# Minibinder contacts with the methyltransferase RsmD

This site on RsmD, a 16S rRNA (guanine(966)-N(2))-methyltransferase from Planctomycetota, posed a mixed chemical problem. Aromatic rings lay beside acidic side chains and glycine-containing loops, so a binder had to cover nonpolar surface among groups that are costly to strip of water.

Target sequence: MGACRRGCSFGESPVSWPSRVDAELPEKDAAAMPRIIAGTHRSRTLETVEGTTTRPYTDRVKESVYNILQGHIEGFNVLDLFAGIGTMGLEAASRGAASVVMVERDRRVFAALERNVEMLGAGDVAVALQGDALSTLPILRSPRPVHVIFVDPPYAMMVDERARAKVLEQVHRVSELLDEDGFILLRTPLPHPKTDHSVEGLAGPEARVYKKQETVLIYGRESAT

Starting minibinder, 90 residues: MLIAASKQGNAAYMIAFEKFIKLAVVAPDSEKARKILRKRAEELAKKYKARARIIERGGKVILKLSVPKENVSEEEIIKVGKEIVEELSR

This is the structural model for those sequences.
Amino acid sequence: MGACRRGCSFGESPVSWPSRVDAELPEKDAAAMPRIIAGTHRSRTLETVEGTTTRPYTDRVKESVYNILQGHIEGFNVLDLFAGIGTMGLEAASRGAASVVMVERDRRVFAALERNVEMLGAGDVAVALQGDALSTLPILRSPRPVHVIFVDPPYAMMVDERARAKVLEQVHRVSELLDEDGFILLRTPLPHPKTDHSVEGLAGPEARVYKKQETVLIYGRESAT
Amino acid sequence: MLIAASKQGNAAYMIAFEKFIKLAVVAPDSEKARKILRKRAEELAKKYKARARIIERGGKVILKLSVPKENVSEEEIIKVGKEIVEELSR
Repeated sequence: MGACRRGCSFGESPVSWPSRVDAELPEKDAAAMPRIIAGTHRSRTLETVEGTTTRPYTDRVKESVYNILQGHIEGFNVLDLFAGIGTMGLEAASRGAASVVMVERDRRVFAALERNVEMLGAGDVAVALQGDALSTLPILRSPRPVHVIFVDPPYAMMVDERARAKVLEQVHRVSELLDEDGFILLRTPLPHPKTDHSVEGLAGPEARVYKKQETVLIYGRESAT
Repeated sequence: MLIAASKQGNAAYMIAFEKFIKLAVVAPDSEKARKILRKRAEELAKKYKARARIIERGGKVILKLSVPKENVSEEEIIKVGKEIVEELSR
């Protein structure tokens, strides 16, 4: 309790923690190995790295996100910022994306990402780049246009106001790569619009709340009329 | 959000933003699908003062429509998407 149900399980609870991450995840989801859900690599398990700062999407949340994106992956280019072990980018490759560029900074995580690309035989579609997702690297190395951009920074970067501003600034910059009908998806632990995640020049974001500290924000391009 | 699907692989999807509604209608590539979707793209762009595109990729033909919300409701776009999927599936 204190914790859990009396307003302390999710979010602004003054006491409850139970840890947002550990207590909020179903035990089954927390124990599950990341895997590819659909497409040519369906059911393949991805190699993980202990102690990563990014929490992979659970199968349930990933499936929900990809249901939103139906009709926007096959045959299109995808950019995966903060790619981690490739949970989102390699799913796009499995579902028939024309190309996927995945950016990961951490040496150990990047090595696992490269092994996952090789293990799936996805190297013709998916490219792993070691580097900072907030740098010019994604912009210089991404094909144009891109139809889907995943932005999945460590939650600490979204909680900290200065770091969050840099992430949102990068969302603005990479939007120049975005097809007129493309989408940017940002995962954040903070509620929108209470914490404003708006980006100049982009429609939305529209929020899909999975739990108190897990929201996916969907941005689109504004139509010029 | 899936709004319609058929056994022939035709489907319509919608995402609503504050100022715009985005509709995608996807069909397996065929002369029939191209003809229907191109005709609908022209009609809908004019009717709603919307942007429409036809994309032929990955063995599919896709109508993408971006409509200002001031010109249409979500309910109306859902109806349109269902009608197009039905037409593709006849």

All structures and binding effects were computed rather than measured, and may be mistaken. Each variant was made by replacements in the best binder so far, called the reference, and was compared with it.

## The acidic loop and its neighbours

With arginine 53 changed to histidine and arginine 57 to lysine, predicted binding was worse. On binder strand 4, Arg53 had formed salt bridges with target Asp179 and Asp181, while Arg57 had lain against target Gly75 and Phe76 and hydrogen-bonded to the Gly75 backbone. The variant could not be placed reliably. A mostly neutral histidine plausibly suited the aspartates less well, but neither replacement was isolated.

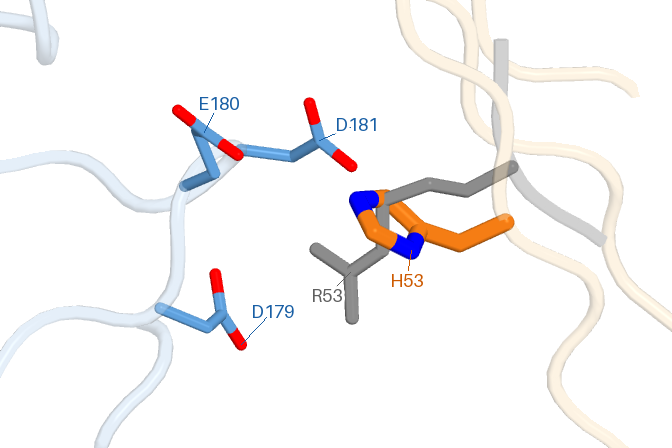
Arginine 53 to histidine near target Asp179, Glu180 and Asp181, with the old side chain gray, the new one orange and target residues blue. These views use one predicted model apiece and draw its polar contacts as dashes; the description keeps to bonds found in a majority of the models.

In this model, changing arginine 51 to methionine, isoleucine 55 to threonine and isoleucine 62 to glutamate appeared to weaken binding. Binder Arg51 had paired with target Glu180, and both isoleucines had rested on target Phe76. No dependable pose emerged, so the cost of removing a charge pair and putting polar groups beside a ring could only be inferred. The starting design remained the reference.

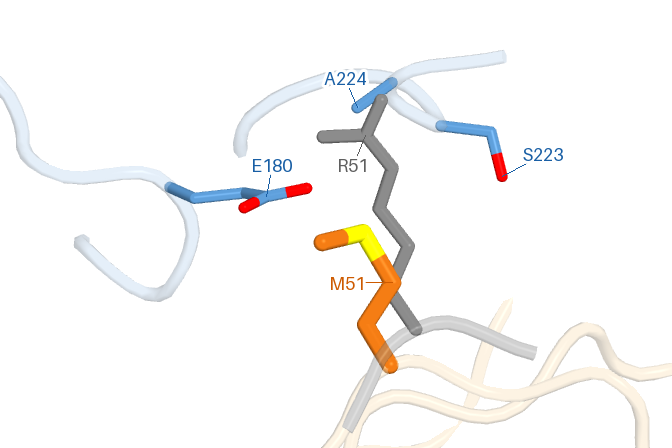
Arginine 51 to methionine near target Glu180, Ser223 and Ala224.

The variant combining lysine 22 to glutamine and lysine 64 to phenylalanine had far higher predicted affinity than the reference. On binder strand 5, Lys64 had hydrogen-bonded to target His72 and touched Asp181; the new ring nestled among target His72, Phe76, His147 and Asp181. Binder position 22 exchanged hydrogen bonds to the backbone of target Glu180 and Arg221 for contact with Phe183. Added packing in these aromatic surroundings probably outweighed the lost hydrogen bonds, including that from binder Tyr13 to target Gln70. Both replacements were kept.

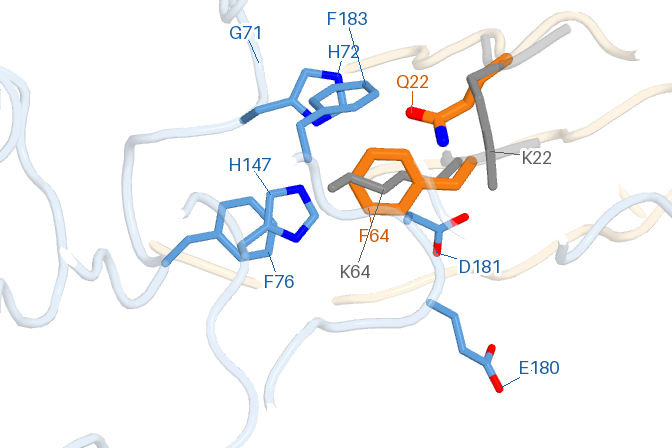
Lysine 64 to phenylalanine and lysine 22 to glutamine among target His72, Phe76, His147, Asp181 and Phe183.

## The sheet face across both target loops

Under tyrosine 13 to histidine, glutamine 22 to serine and arginine 57 to valine, computed binding was far worse. Binder His13 retained target Gln70 but lost Gly71, and Ser22 scarcely reached target Phe183. Binder Val57 still met target Gly75 and Phe76. The shorter side chains may have left the interface too loosely filled.

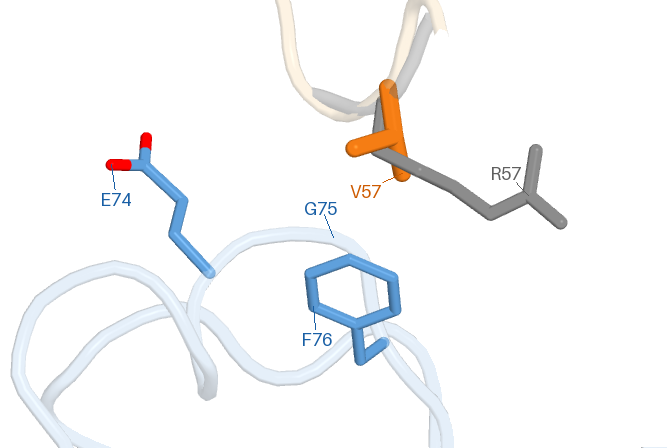
Arginine 57 to valine beside target Glu74, Gly75 and Phe76.

Changing tyrosine 13 to methionine, arginine 53 to glutamate and isoleucine 55 to threonine appeared to give a weaker binder in the model. Binder Met13 lost target Gly71, and Thr55 no longer held target Phe76. Binder position 53 gave up its salt bridges to target Asp179, Glu180 and Asp181, a loop that would be expected to repel glutamate.

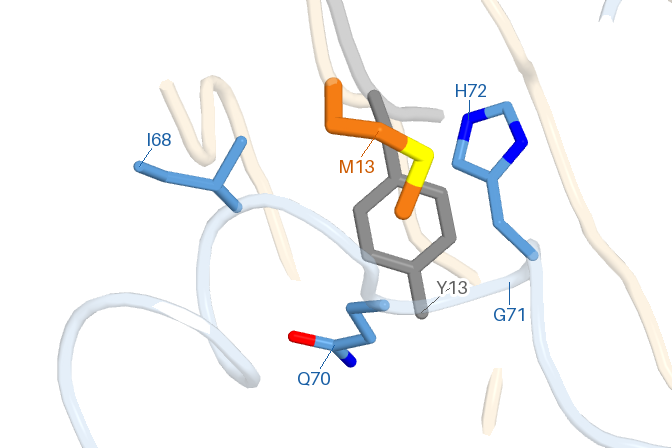
Tyrosine 13 to methionine near target Gln70, Gly71 and His72.

For phenylalanine 20 to valine, arginine 53 to asparagine and isoleucine 62 to methionine, predicted affinity was far lower. Binder Asn53 offered only a hydrogen bond to target Asp181 in place of the salt bridges, while Met62 stayed on target Phe76. Binder Val20 lost target Ala203, and nearby binder Phe17 lost target Ala203, Tyr219 and Gly220, suggesting that packing had suffered along with charge pairing.

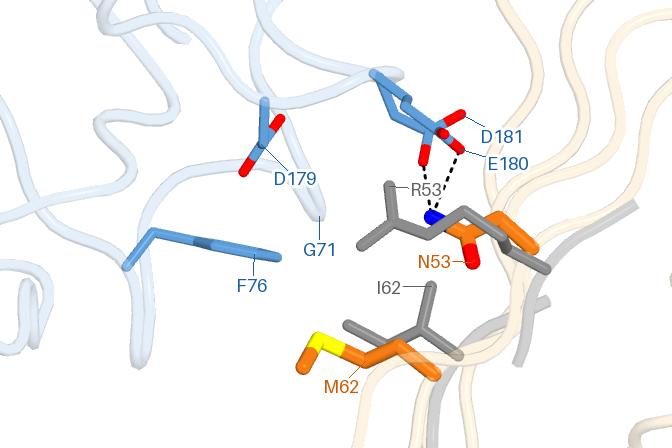
Arginine 53 to asparagine and isoleucine 62 to methionine, with target Phe76, Asp179, Glu180 and Asp181.

With alanine 24 changed to glutamate and arginine 53 to lysine, modelled binding was far worse. Binder Ala24 had only grazed target His72, and the variant's placement was too uncertain to assign contacts. Lysine might not have spanned the acidic loop as arginine's broad guanidinium had, or the added carboxylate might have been unwelcome at an acidic site.

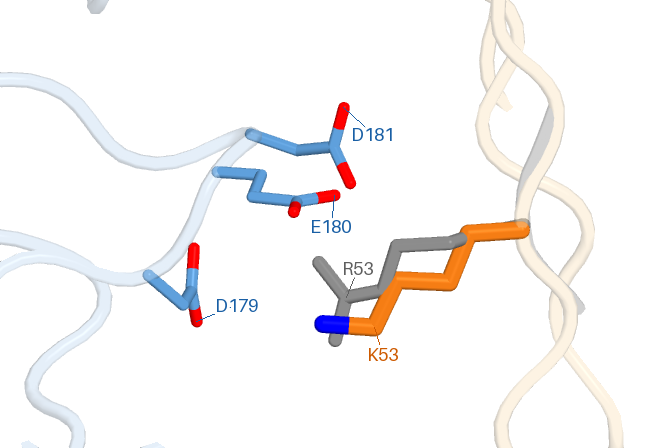
Arginine 53 to lysine facing target Asp179, Glu180 and Asp181.

In the model, changing isoleucine 62 to valine and serine 66 to lysine appeared to strengthen binding greatly. Binder Val62 lost steady contact with target Phe76. Where binder Ser66 had just brushed target Asp181 and Ser223, Lys66 hydrogen-bonded to the backbone of target Glu180 and Arg221, the former partners of binder Lys22. A long side chain ending in an ammonium group plausibly suited those carbonyls, although its effect was not isolated. Both replacements entered the reference.

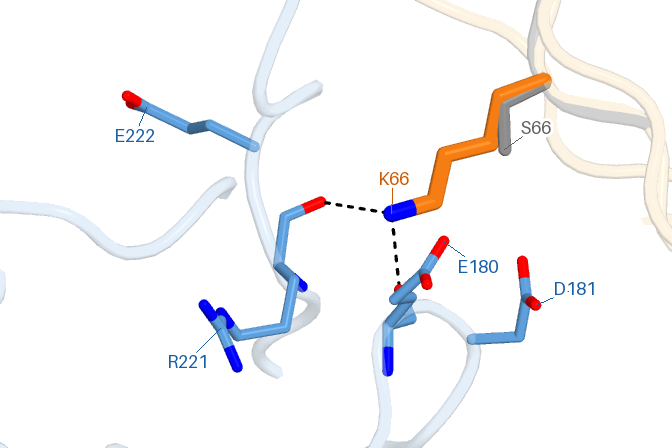
Serine 66 to lysine near target Glu180 and Arg221, with the old binder laid onto the new pose.

## The rim and the binder's loops

The variant with leucine 2 to glutamate and arginine 57 to lysine had higher predicted affinity. Binder Leu2 had hardly met target Gln70, whereas Glu2 formed a salt bridge with target Arg208. Binder Lys57 preserved the packing on target Gly75 and Phe76, and binder Tyr13 shifted from target Gln70 and Gly71 to Asn67 and Ile68. Either the charge pair or the repacking could have helped. Both replacements were carried forward.

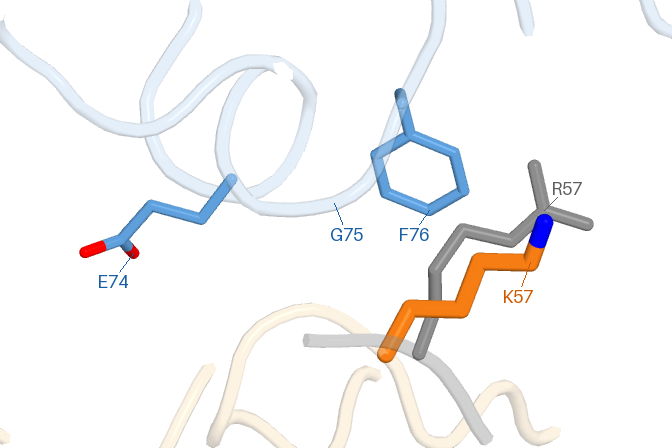
Arginine 57 to lysine beside target Glu74, Gly75 and Phe76.

Under methionine 1 to glutamine and isoleucine 55 to histidine, predicted binding was worse. Binder position 1 made no lasting contact in either form, and His55 still lay on target Phe76, perhaps less favourably than the nonpolar isoleucine. Binder Glu2 also lost its salt bridge, and Tyr13 returned to target Gln70.

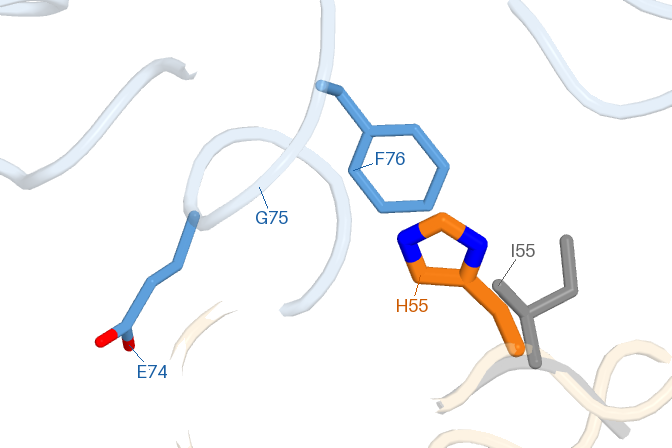
Isoleucine 55 to histidine near target Gly75 and Phe76.

Changing phenylalanine 17 to leucine and glycine 58 to phenylalanine left the binder much weaker in the model. From a binder loop, Phe17 had covered target Phe183, Ala203, Gly204, Glu206, Tyr219 and Gly220; leucine reached only Phe183 and Glu206. Binder Phe58 packed against target Gly75 and Ala98, where glycine had offered little. That apparently could not offset the reduced coverage and the loss of the binder's Glu2 salt bridge.

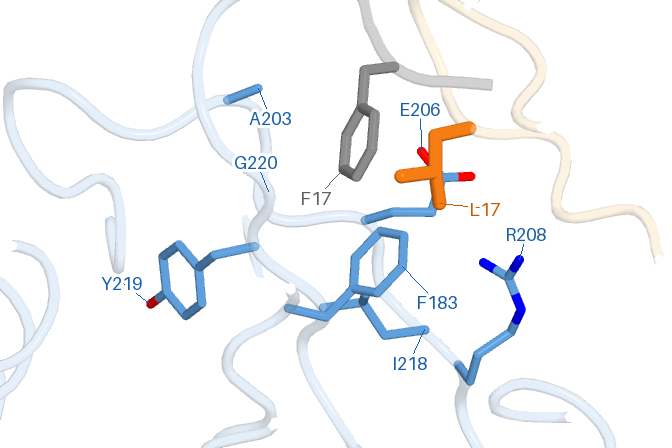
Phenylalanine 17 to leucine among target Phe183, Ala203, Glu206, Tyr219 and Gly220.

For lysine 19 to glycine, glycine 59 to asparagine and lysine 60 to leucine, computed affinity was far lower. Binder Leu60 still touched target Glu74 but could not reproduce lysine's salt bridge, and the binder's Glu2 bridge also disappeared. Binder Asn59 only skimmed target Glu74, and position 19 had no steady partner before or after. Moving glycines may also have altered the binder's turns.

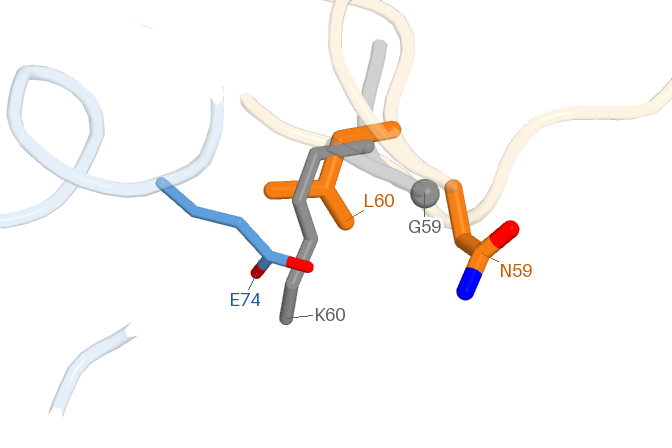
Lysine 60 to leucine and glycine 59 to asparagine beside target Glu74.

## Strand 3 and the surrounding aromatic contacts

With phenylalanine 17 changed to tyrosine, alanine 24 to arginine and phenylalanine 64 to valine, predicted binding was far worse. Binder Tyr17 hydrogen-bonded to the backbone of target Gly220 but left Phe183, Glu206 and Tyr219. Binder Val64 retained only target Asp181. Binder Arg24 gained hydrogen bonds to target His72 and the backbone of Ile68 and Gln70, so new polar contacts seemed a poor substitute for aromatic packing.

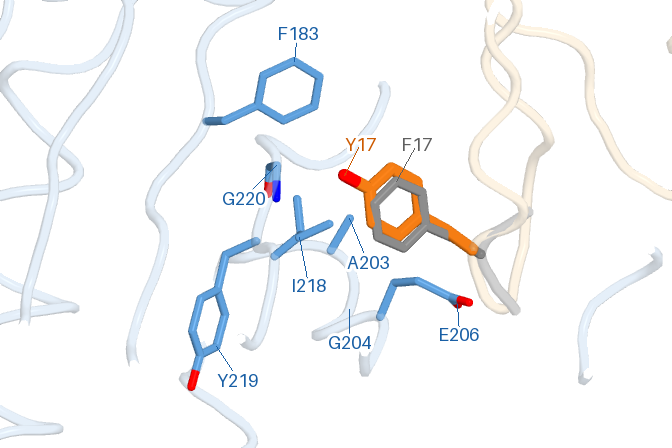
Phenylalanine 17 to tyrosine near target Phe183, Ala203, Gly204 and Gly220, with the old binder laid onto the new pose.

In this model, changing phenylalanine 20 to leucine and lysine 60 to isoleucine appeared to weaken binding. Binder position 20 moved from target Ala203 to Glu222 and Ser223. Binder Ile60 touched target Glu74 without balancing its charge, again suggesting that a cation suited this spot, though the binder's Glu2 bridge was lost too.

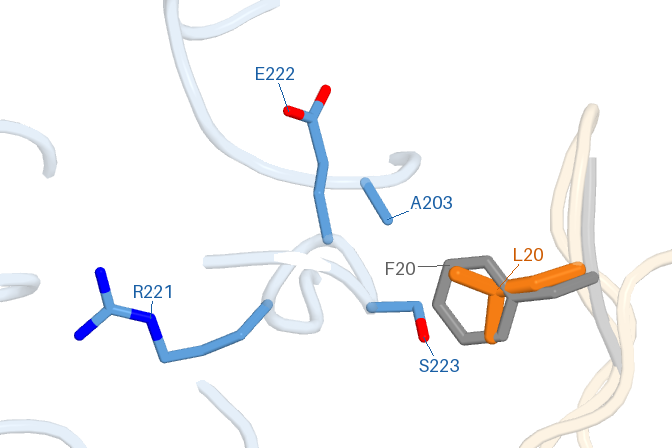
Phenylalanine 20 to leucine near target Ala203, Glu222 and Ser223.

The variant combining alanine 11 to glycine, alanine 24 to threonine and valine 72 to threonine had higher predicted affinity. Binder Thr24 packed against target His72 and hydrogen-bonded to it, plausibly filling space that alanine had left open. Binder Gly11 lost a marginal contact with target Gln70, and binder position 72 had no steady partner in either form. The gain came despite loss of the binder's Glu2 salt bridge and Tyr13's return to target Gln70, so those changes alone probably did not explain earlier setbacks. All three replacements were kept.

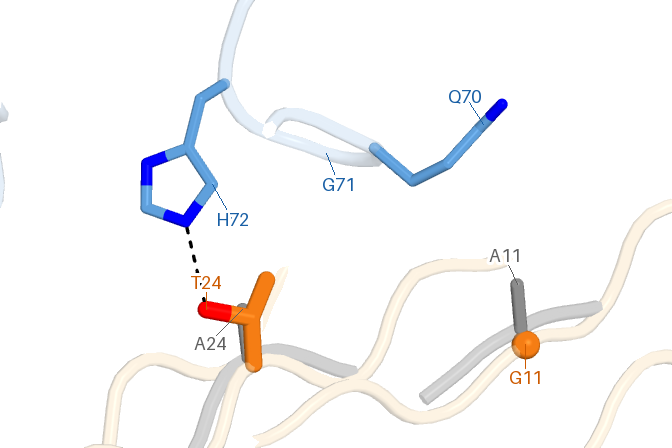
Alanine 24 to threonine and alanine 11 to glycine near target Gln70, Gly71 and His72.

Under valine 26 to methionine and phenylalanine 64 to leucine, modelled binding was worse. Binder position 26 shifted from target Gly71 to Gln70. Binder Leu64 kept target Asp181 but lost His72, Phe76 and His147, as valine had, suggesting that this pocket needed a ring's size and shape as well as hydrophobicity.

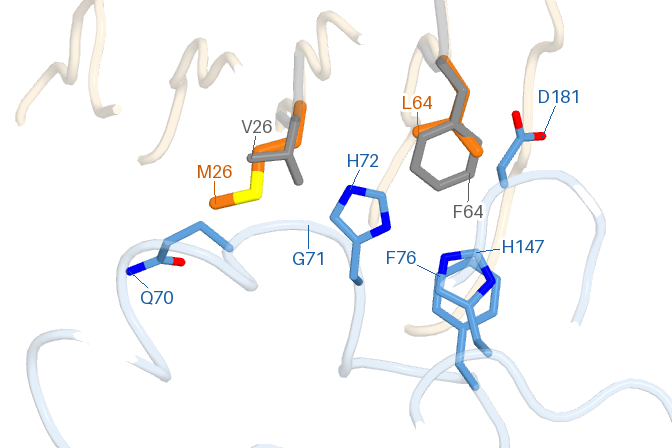
Phenylalanine 64 to leucine and valine 26 to methionine, with target Gln70, Gly71, His72, Phe76 and His147.

## The whole interface

The best design was predicted to bind far better than the start, with a confidently modelled interface. It carried the new residues Glu2, Gly11, Gln22, Thr24, Lys57, Val62, Phe64, Lys66 and Thr72.

Final sequence: MEIAASKQGNGAYMIAFEKFIQLTVVAPDSEKARKILRKRAEELAKKYKARARIIEKGGKVVLFLKVPKENTSEEEIIKVGKEIVEELSR

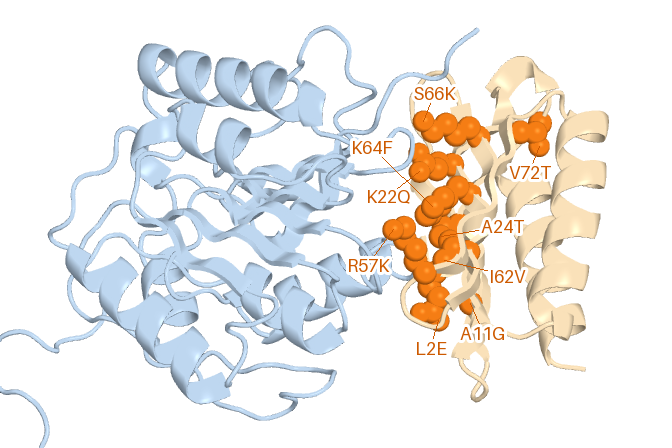
The final complex, with the target pale blue, the binder pale orange and side chains that differ from the start as orange spheres.

The predictions favoured phenylalanine at binder position 17, over the target's Phe183 patch, and at 64, among target His72, Phe76 and His147. Around these rings they favoured binder cations: Arg51 and Arg53 for the target's acidic loop, Lys60 for target Glu74, and Lys66 for the backbone of target Glu180 and Arg221. Binder Gln22, Thr24 and Ile55 completed the fit against target Phe183, His72 and Phe76, respectively.

The predictions disfavoured variants that shrank the binder's rings at 17, 20 or 64, replaced Arg53 even with lysine, made position 55 polar or removed the charge at 60. Because replacements always came in groups, each of these preferences remained an inference.